Scientist: The target is the HicB-like antitoxin of toxin-antitoxin system domain-containing protein, from Pseudomonadota.

Target sequence: MRYPIAIEIGTGETAYGIVVPDLPGCFSAGDTLDEAVVGAGEAVTGWIEAMPGAGGVVPAASAMAAIQGEPAYAGWLFDVVVVEPTDYSGIG

Starting nanobody, numbered sequentially: EVQLVESGGGLVQAGGSLRLFCAASGFTLSSYTMAWLRQAPGKRREWVALIFTKGATEYADSVKDRFTISRDNAKNTVSLQMNSLKPEDTAIYFCARVSGNNFGLWGQGTQVTVSS

The two are predicted to dock like this:
Amino acid sequence: MRYPIAIEIGTGETAYGIVVPDLPGCFSAGDTLDEAVVGAGEAVTGWIEAMPGAGGVVPAASAMAAIQGEPAYAGWLFDVVVVEPTDYSGIG
Amino acid sequence: EVQLVESGGGLVQAGGSLRLFCAASGFTLSSYTMAWLRQAPGKRREWVALIFTKGATEYADSVKDRFTISRDNAKNTVSLQMNSLKPEDTAIYFCARVSGNNFGLWGQGTQVTVSS
């Protein structure tokens, strides 16, 4: 599954922030981009896992252009988070 | 040495307003994504509002257009303006620093009680 994300760029003094616009309440932050992106994937996984138990429907991903057009995210970076129903977590 | 302290809670009638404050010590609050959460009696803690380091905000649907999160960098505080309060808003409100997909630092919370 792929969801567009909006990324507020951090610095050595400020943290990175990530929101997943298609999934209300799904967000992450980190001192580095890698930490924030890993957290975003975990946040998406957790958000989706809660939906079947509640009888809800997993929202479809928006087109990236729609997310990039949101005034709230002006000047942010944009990327995609890919999550799988079953993680392969190592080499072994 | 690093802590968050919430204040401003109290008893208010439905339709009323309150402003909560969260003071940070031991770190620069504006360097982190900050959030308000709440926990009502017998319920799980739920996210209420979030402010990113450059001022962008997100809100839970249940409080959107009624609550406003803001930050005062000079005072090293985050605040939550709560308008049009409902009995369902009764909860302990917590300020938190976001870390990954979770909350790594919490305050002790401040009680908000909305009477009908």

All structures and outcomes here are computed predictions, not measurements.

The first trial is Tyr32→Gln + Glu58→Asp in the nanobody. Tyr32 in CDR1 grazes target Asp31, while Glu58 in CDR2 rests on target Val19 and hydrogen-bonds to target Tyr73. How would you characterise the effect?

Colleague: Neutral: predicted binding is about unaltered, so the starting design remains the parent. Gln32 stays peripheral, and the shorter Asp58 loses the Tyr73 bond, suggesting that bond is dispensable here.

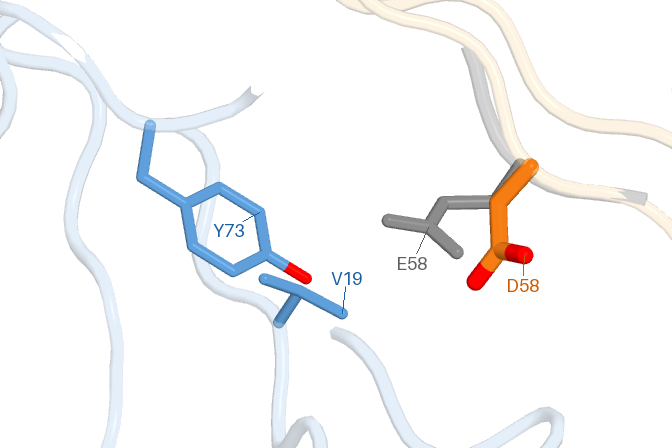
Glu58→Asp near target Val19 and Tyr73, with the old side chain gray, the new one orange and target residues blue. These views use one predicted model apiece and draw its polar contacts as dashes; the discussion ignores those that don't recur across predictions.

Scientist: Does Ala56→Gly + Ser99→Thr make it stick better? Ala56 in CDR2 lies against target Trp76, and Ser99 in CDR3 brushes target Ala29.

Colleague: No, predicted binding worsens, and the parent stays. There is no reliable pose to inspect. Glycine removes the methyl that met Trp76, but threonine's extra branch could also be responsible.

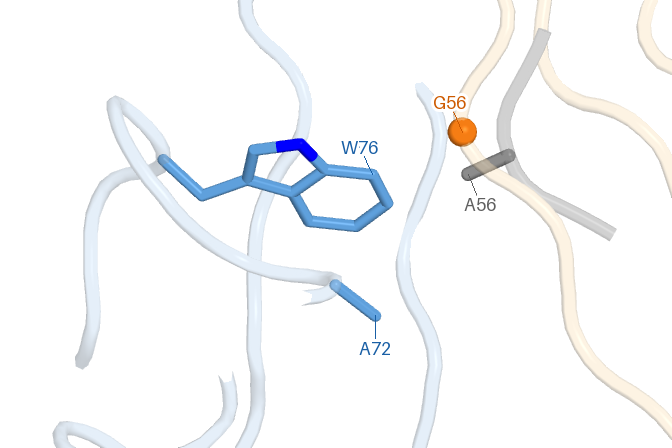
Ala56→Gly beside target Ala72 and Trp76.

Scientist: Does Tyr32→Asn + Leu50→Tyr + Asn101→Tyr outperform the parent? Tyr32 is marginal, Leu50 in CDR2 contacts target Phe27, and Asn101 in CDR3 meets the target helix at Gly39, Glu42 and Ala43.

Colleague: It underperforms in the prediction and is dropped. Its placement is uncertain, though two new aromatic rings may crowd surfaces that smaller side chains fitted.

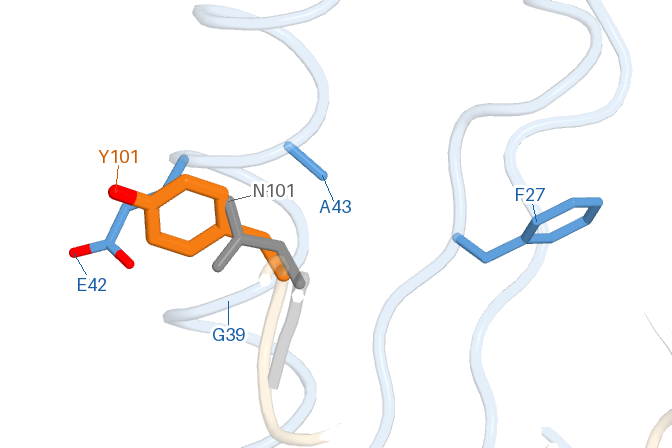
Asn101→Tyr with target Phe27, Gly39, Glu42 and Ala43.

Scientist: I only have budget for improvements. Does Ser31→Arg + Lys54→Arg qualify? Ser31 in CDR1 hydrogen-bonds to the backbone of target Glu13 and Ala15. Lys54 in CDR2 bonds to target Glu8 and Ile9 through backbone contacts.

Colleague: It qualifies: predicted binding goes up, and this becomes the parent. Arg31 keeps the Ala15 bond, lies against Glu13 and bonds to the backbone of target Gly12. Arg54 keeps lysine's contacts and adds a salt bridge to Glu8. Arginine's broad, positive tip probably suits this acidic patch, though neither mutation is tested alone.

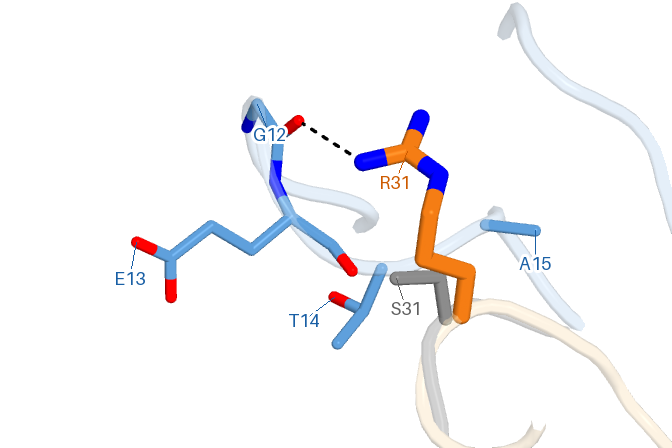
Ser31→Arg along target Gly12, Glu13, Thr14 and Ala15.

Scientist: What is the net effect of Phe52→Tyr + Thr53→Gly, both in CDR2? Phe52 sits against target Gly17, Ile18, Val19 and Trp76. Thr53 touches target Thr14 and hydrogen-bonds to target Glu8 through both backbone and side chain.

Colleague: A large predicted loss, so neither is kept. No convincing complex emerges. Tyrosine may push a hydroxyl into a hydrophobic patch, while glycine gives up the side chain that bonded to Glu8.

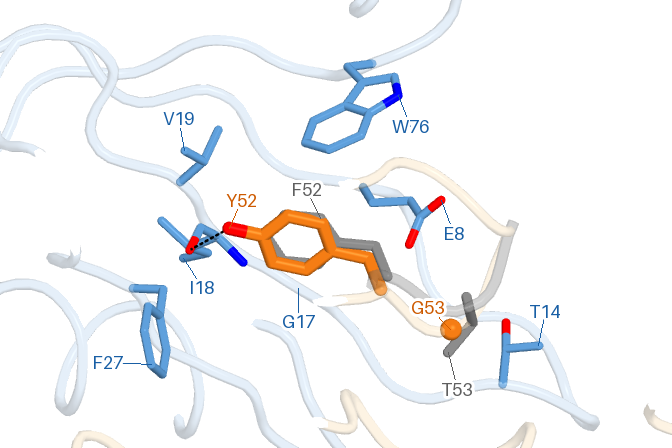
Phe52→Tyr + Thr53→Gly with target Glu8, Thr14, Val19 and Trp76.

Scientist: Thr53→Leu + Ala56→Leu again replaces the partners of target Glu8 and Trp76. Is it enhancing, neutral or detrimental?

Colleague: Strongly detrimental to predicted affinity, and the parent stands. The pose is unresolved, but leucine cannot supply threonine's hydroxyl, and it may be too bulky at position 56.

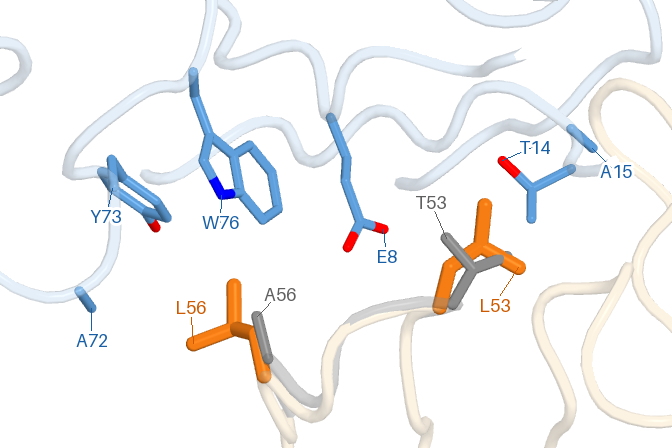
Thr53→Leu + Ala56→Leu near target Glu8, Thr14 and Trp76.

Scientist: How would you describe Gly100→Arg + Phe103→Tyr in CDR3? Gly100's backbone hydrogen-bonds to target Ser28 and Ala29, and Phe103 leans on target Phe27.

Colleague: Very favourable: predicted binding improves greatly, giving a new parent. Arg100 retains both bonds, lies along target Glu35 and Gly39, and forms a salt bridge with target Glu42. Tyr103 only skims target Gly25 and Phe27. Reaching the acidic helix is a plausible explanation, but the gain belongs to the pair.

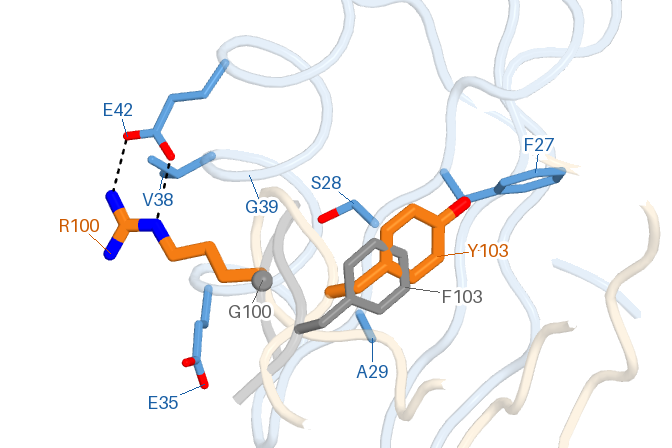
Gly100→Arg + Phe103→Tyr with target Phe27, Ser28, Ala29, Glu35 and Glu42.

Scientist: Would Arg31→Ser + Arg54→Lys + Glu58→Ile tighten binding? In this parent, Arg31 and Arg54 form salt bridges with target Asp31 and Glu8 respectively. Glu58 contacts target Val19, Phe27 and Tyr73.

Colleague: No, binding is predicted to be much worse, so the parent holds. Both salt bridges disappear, and Ile58 touches only Phe27. The binder's Ala56 also leaves target Trp76. Weaker charge pairing and looser packing could both contribute.

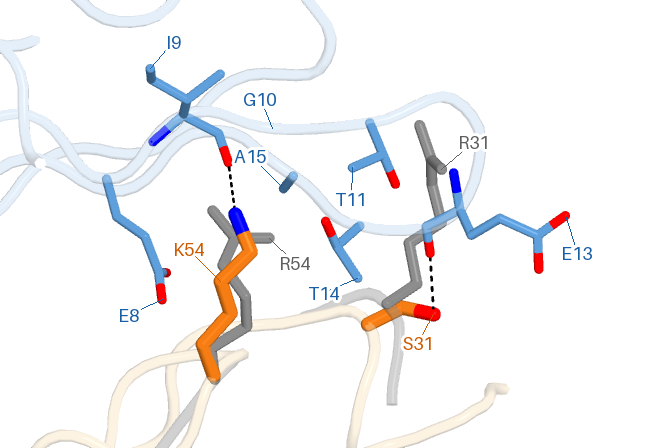
Arg54→Lys + Arg31→Ser with target Glu8, Ile9, Glu13 and Ala15.

Scientist: Does Arg31→Pro + Phe52→Arg + Arg54→Tyr beat the parent? It replaces those same two arginines and the ring against target Val19 and Trp76.

Colleague: It falls far short in the prediction and is discarded. With no dependable pose, I can only infer reasons: proline lacks a backbone NH for hydrogen bonding, Arg52 brings charge to a hydrophobic patch, and Tyr54 cannot form a salt bridge.

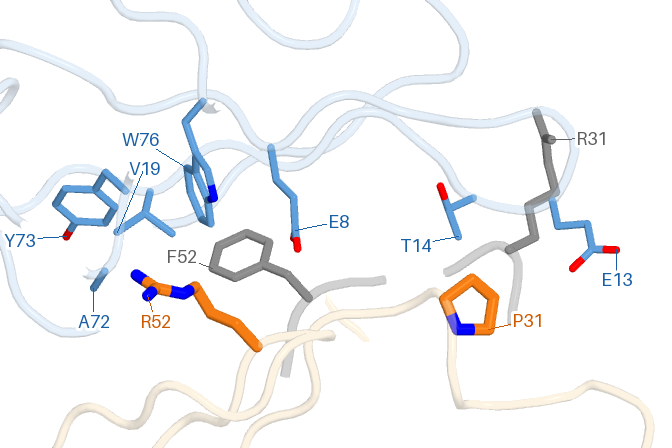
Phe52→Arg + Arg31→Pro near target Glu13, Thr14, Val19 and Trp76.

Scientist: Is Glu58→Lys + Arg100→Phe worth the budget? Glu58 bonds to target Tyr73 and rests on target Val19 and Phe27, while Arg100 pairs with target Glu42.

Colleague: It isn't: predicted binding drops sharply, and the parent is retained. Lys58 keeps the Tyr73 bond but loses the packing. Phe100 still contacts target Ala29 and Glu35, but the salt bridge and the bond to target Ser28 go. That fits a preference for positive charge by the helix, although Lys58 may share the cost.

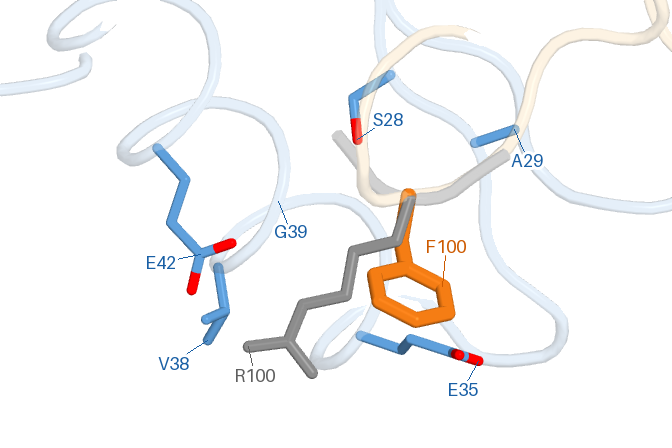
Arg100→Phe with target Ser28, Ala29, Glu35 and Glu42.

Scientist: What is the net result of Arg31→Ser + Leu50→Ala + Glu58→Ile? Arg31 pairs with target Asp31, Leu50 touches target Phe27, and Glu58 meets target Val19, Phe27 and Tyr73.

Colleague: A net gain in predicted binding, making this the parent. Ser31 gives up the salt bridge but bonds to the backbone of target Glu13 and Ala15. Ala50 still touches Phe27, which the binder's Phe52 and Val98 now also reach, and Ile58 packs against all three of glutamate's partners. A smaller residue 50 may let this hydrophobic cluster settle. The earlier variant with Ser31 and Ile58 had Leu50 and Lys54, so Ala50, Arg54 or both appear to make the difference.

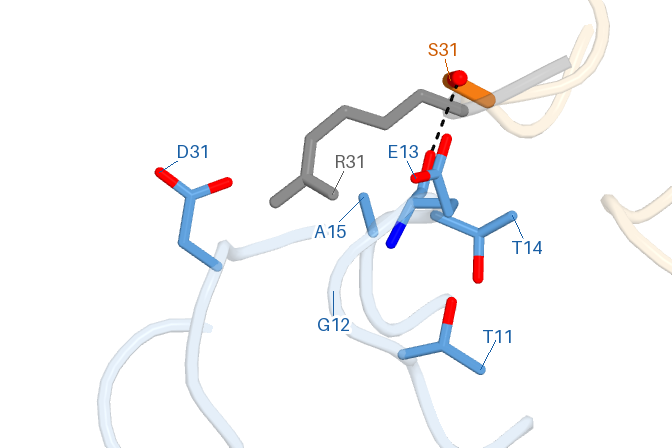
Arg31→Ser beside target Gly12, Glu13, Ala15 and Asp31.

Scientist: How would you classify Ser31→Arg + Val98→Leu? Ser31 has those backbone bonds to target Glu13 and Ala15, and Val98 in CDR3 sits on target Phe27 and Ser28.

Colleague: Detrimental to predicted affinity, so the parent stays. Arg31 regains its salt bridge with target Asp31, but Leu98 loses Ser28, and the binder's Ile58 parts from target Tyr73. Leucine may disturb the fit around Phe27. An added salt bridge does not guarantee a better design.

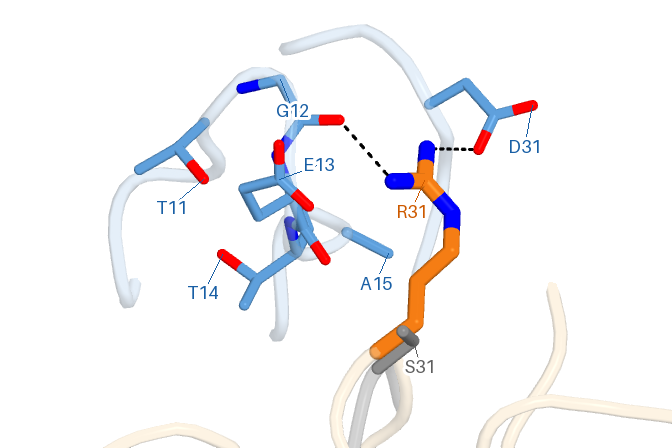
Ser31→Arg near target Gly12, Thr14, Ala15 and Asp31.

Scientist: What does Thr53→Asn + Arg54→Tyr do? Both original residues hydrogen-bond to target Glu8, and Arg54 also bonds to the backbone of target Ile9.

Colleague: It is very unfavourable for predicted binding and is not kept. No trustworthy pose results. Asparagine is polar but may not reproduce threonine's geometry, and tyrosine removes the positive charge beside Glu8.

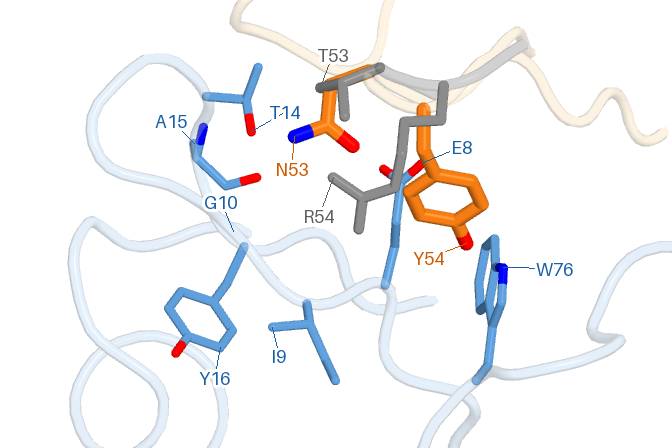
Arg54→Tyr + Thr53→Asn laid onto the parent's pose, near target Glu8, Ile9 and Thr14.

Scientist: Does Ile58→Trp + Ser99→Leu give a better grip? Ile58 contacts target Val19, Phe27 and Tyr73, and Ser99 now shares a backbone hydrogen bond with target Ala29.

Colleague: No, predicted binding is far worse, leaving the parent in place. Trp58 reaches target Trp76 but leaves Phe27. Leu99 loses the Ala29 bond, and the binder's Asn102 loses a backbone bond to Phe27. The extra bulk may pull CDR3 away from the target strand.

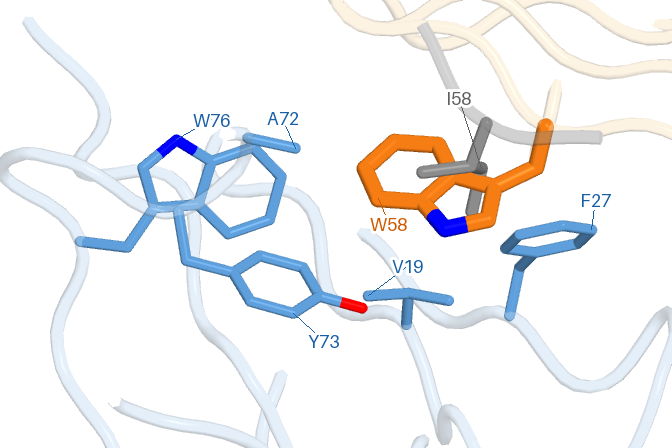
Ile58→Trp among target Val19, Phe27, Tyr73 and Trp76.

Scientist: Is Thr33→Tyr + Val98→Glu + Asn102→Met ahead of the parent? Thr33 in CDR1 grazes target Glu8 and Gly17, and Val98 covers target Phe27 and Ser28. Asn102 in CDR3 hydrogen-bonds to the backbone of target Phe27 and Ala43.

Colleague: It is predicted to be far behind, and is set aside. The binding mode is uncertain. Glutamate would put charge against an aromatic ring, methionine lacks asparagine's bonding amide, and tyrosine may not fit.

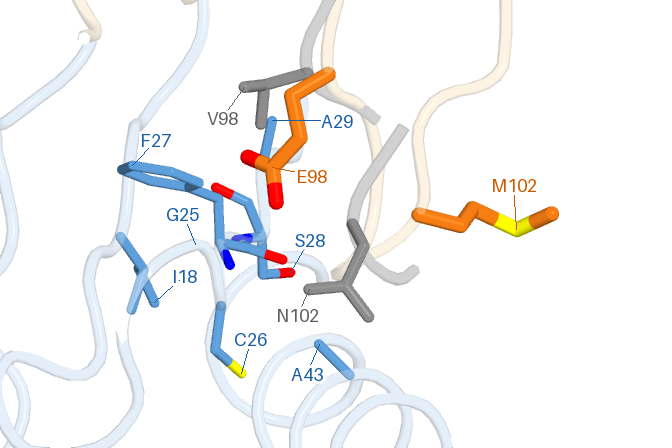
Asn102→Met + Val98→Glu laid onto the parent's pose, with target Phe27, Ser28 and Ala43.

Scientist: Does Phe52→Met + Thr57→Ser earn a place in the budget? Phe52 contacts target Val19, Phe27 and Trp76, while Thr57 in CDR2 just brushes target Ala72.

Colleague: It doesn't: predicted binding goes down. Met52 keeps Val19 and Trp76 and adds target Glu8 and Gly17, but loses Phe27. Ser57 makes no lasting contact, and the binder's Ile58 loses target Phe27 and Tyr73. A rigid ring may organise this cluster better than a flexible chain.

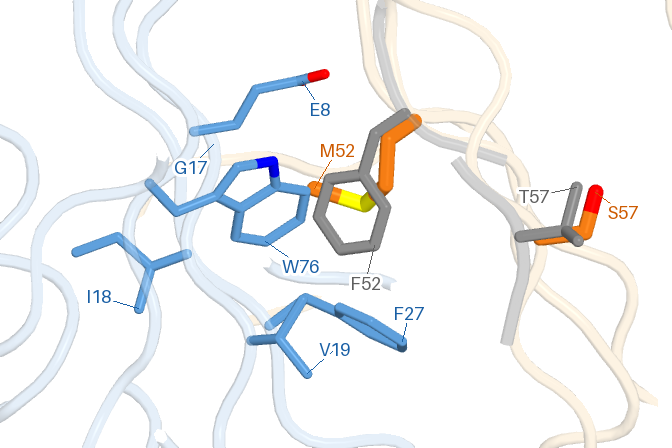
Phe52→Met + Thr57→Ser with target Gly17, Val19, Phe27 and Trp76.

Scientist: Which design comes out best, and what does this target want?

Colleague: The best is the current parent, carrying Leu50→Ala + Lys54→Arg + Glu58→Ile + Gly100→Arg + Phe103→Tyr. It has a confidently modelled interface and is predicted to bind far better than the start.

Final sequence: EVQLVESGGGLVQAGGSLRLFCAASGFTLSSYTMAWLRQAPGKRREWVAAIFTRGATIYADSVKDRFTISRDNAKNTVSLQMNSLKPEDTAIYFCARVSRNNYGLWGQGTQVTVSS

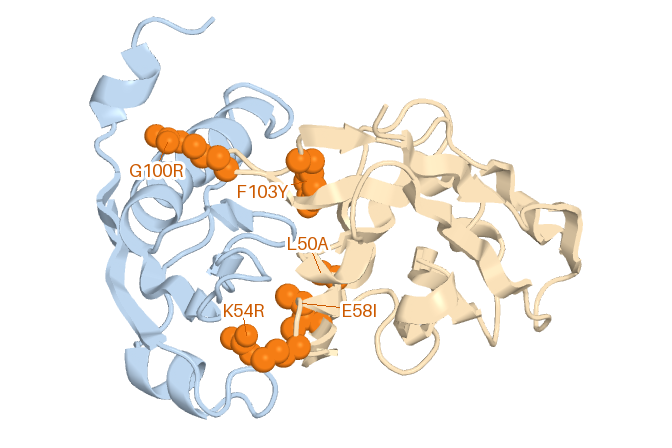
The final complex, with the target pale blue, the binder pale orange and side chains that differ from the start as orange spheres.

Colleague: The predictions favor a snug hydrophobic core over target Val19, Phe27, Tyr73 and Trp76. The binder supplies framework Trp47, a small Ala50, an aromatic Phe52, and branched Ile58 and Val98, with Tyr103 also against Phe27.

Around that core, they favor polar and positive side chains: Thr53 and Arg54 at target Glu8, and Arg100 at target Glu42. The binder's Ser99, Arg100 and Asn102 hydrogen-bond along the target strand from Phe27 to Ala29. Binder position 31 accepts serine or arginine, both keeping the backbone bond to target Ala15.

The predictions argue against charge or much extra bulk in the core, larger residues at binder position 99, and replacing Thr53 or the arginines at 54 and 100. Since every trial combines mutations, these preferences for individual positions remain inferences.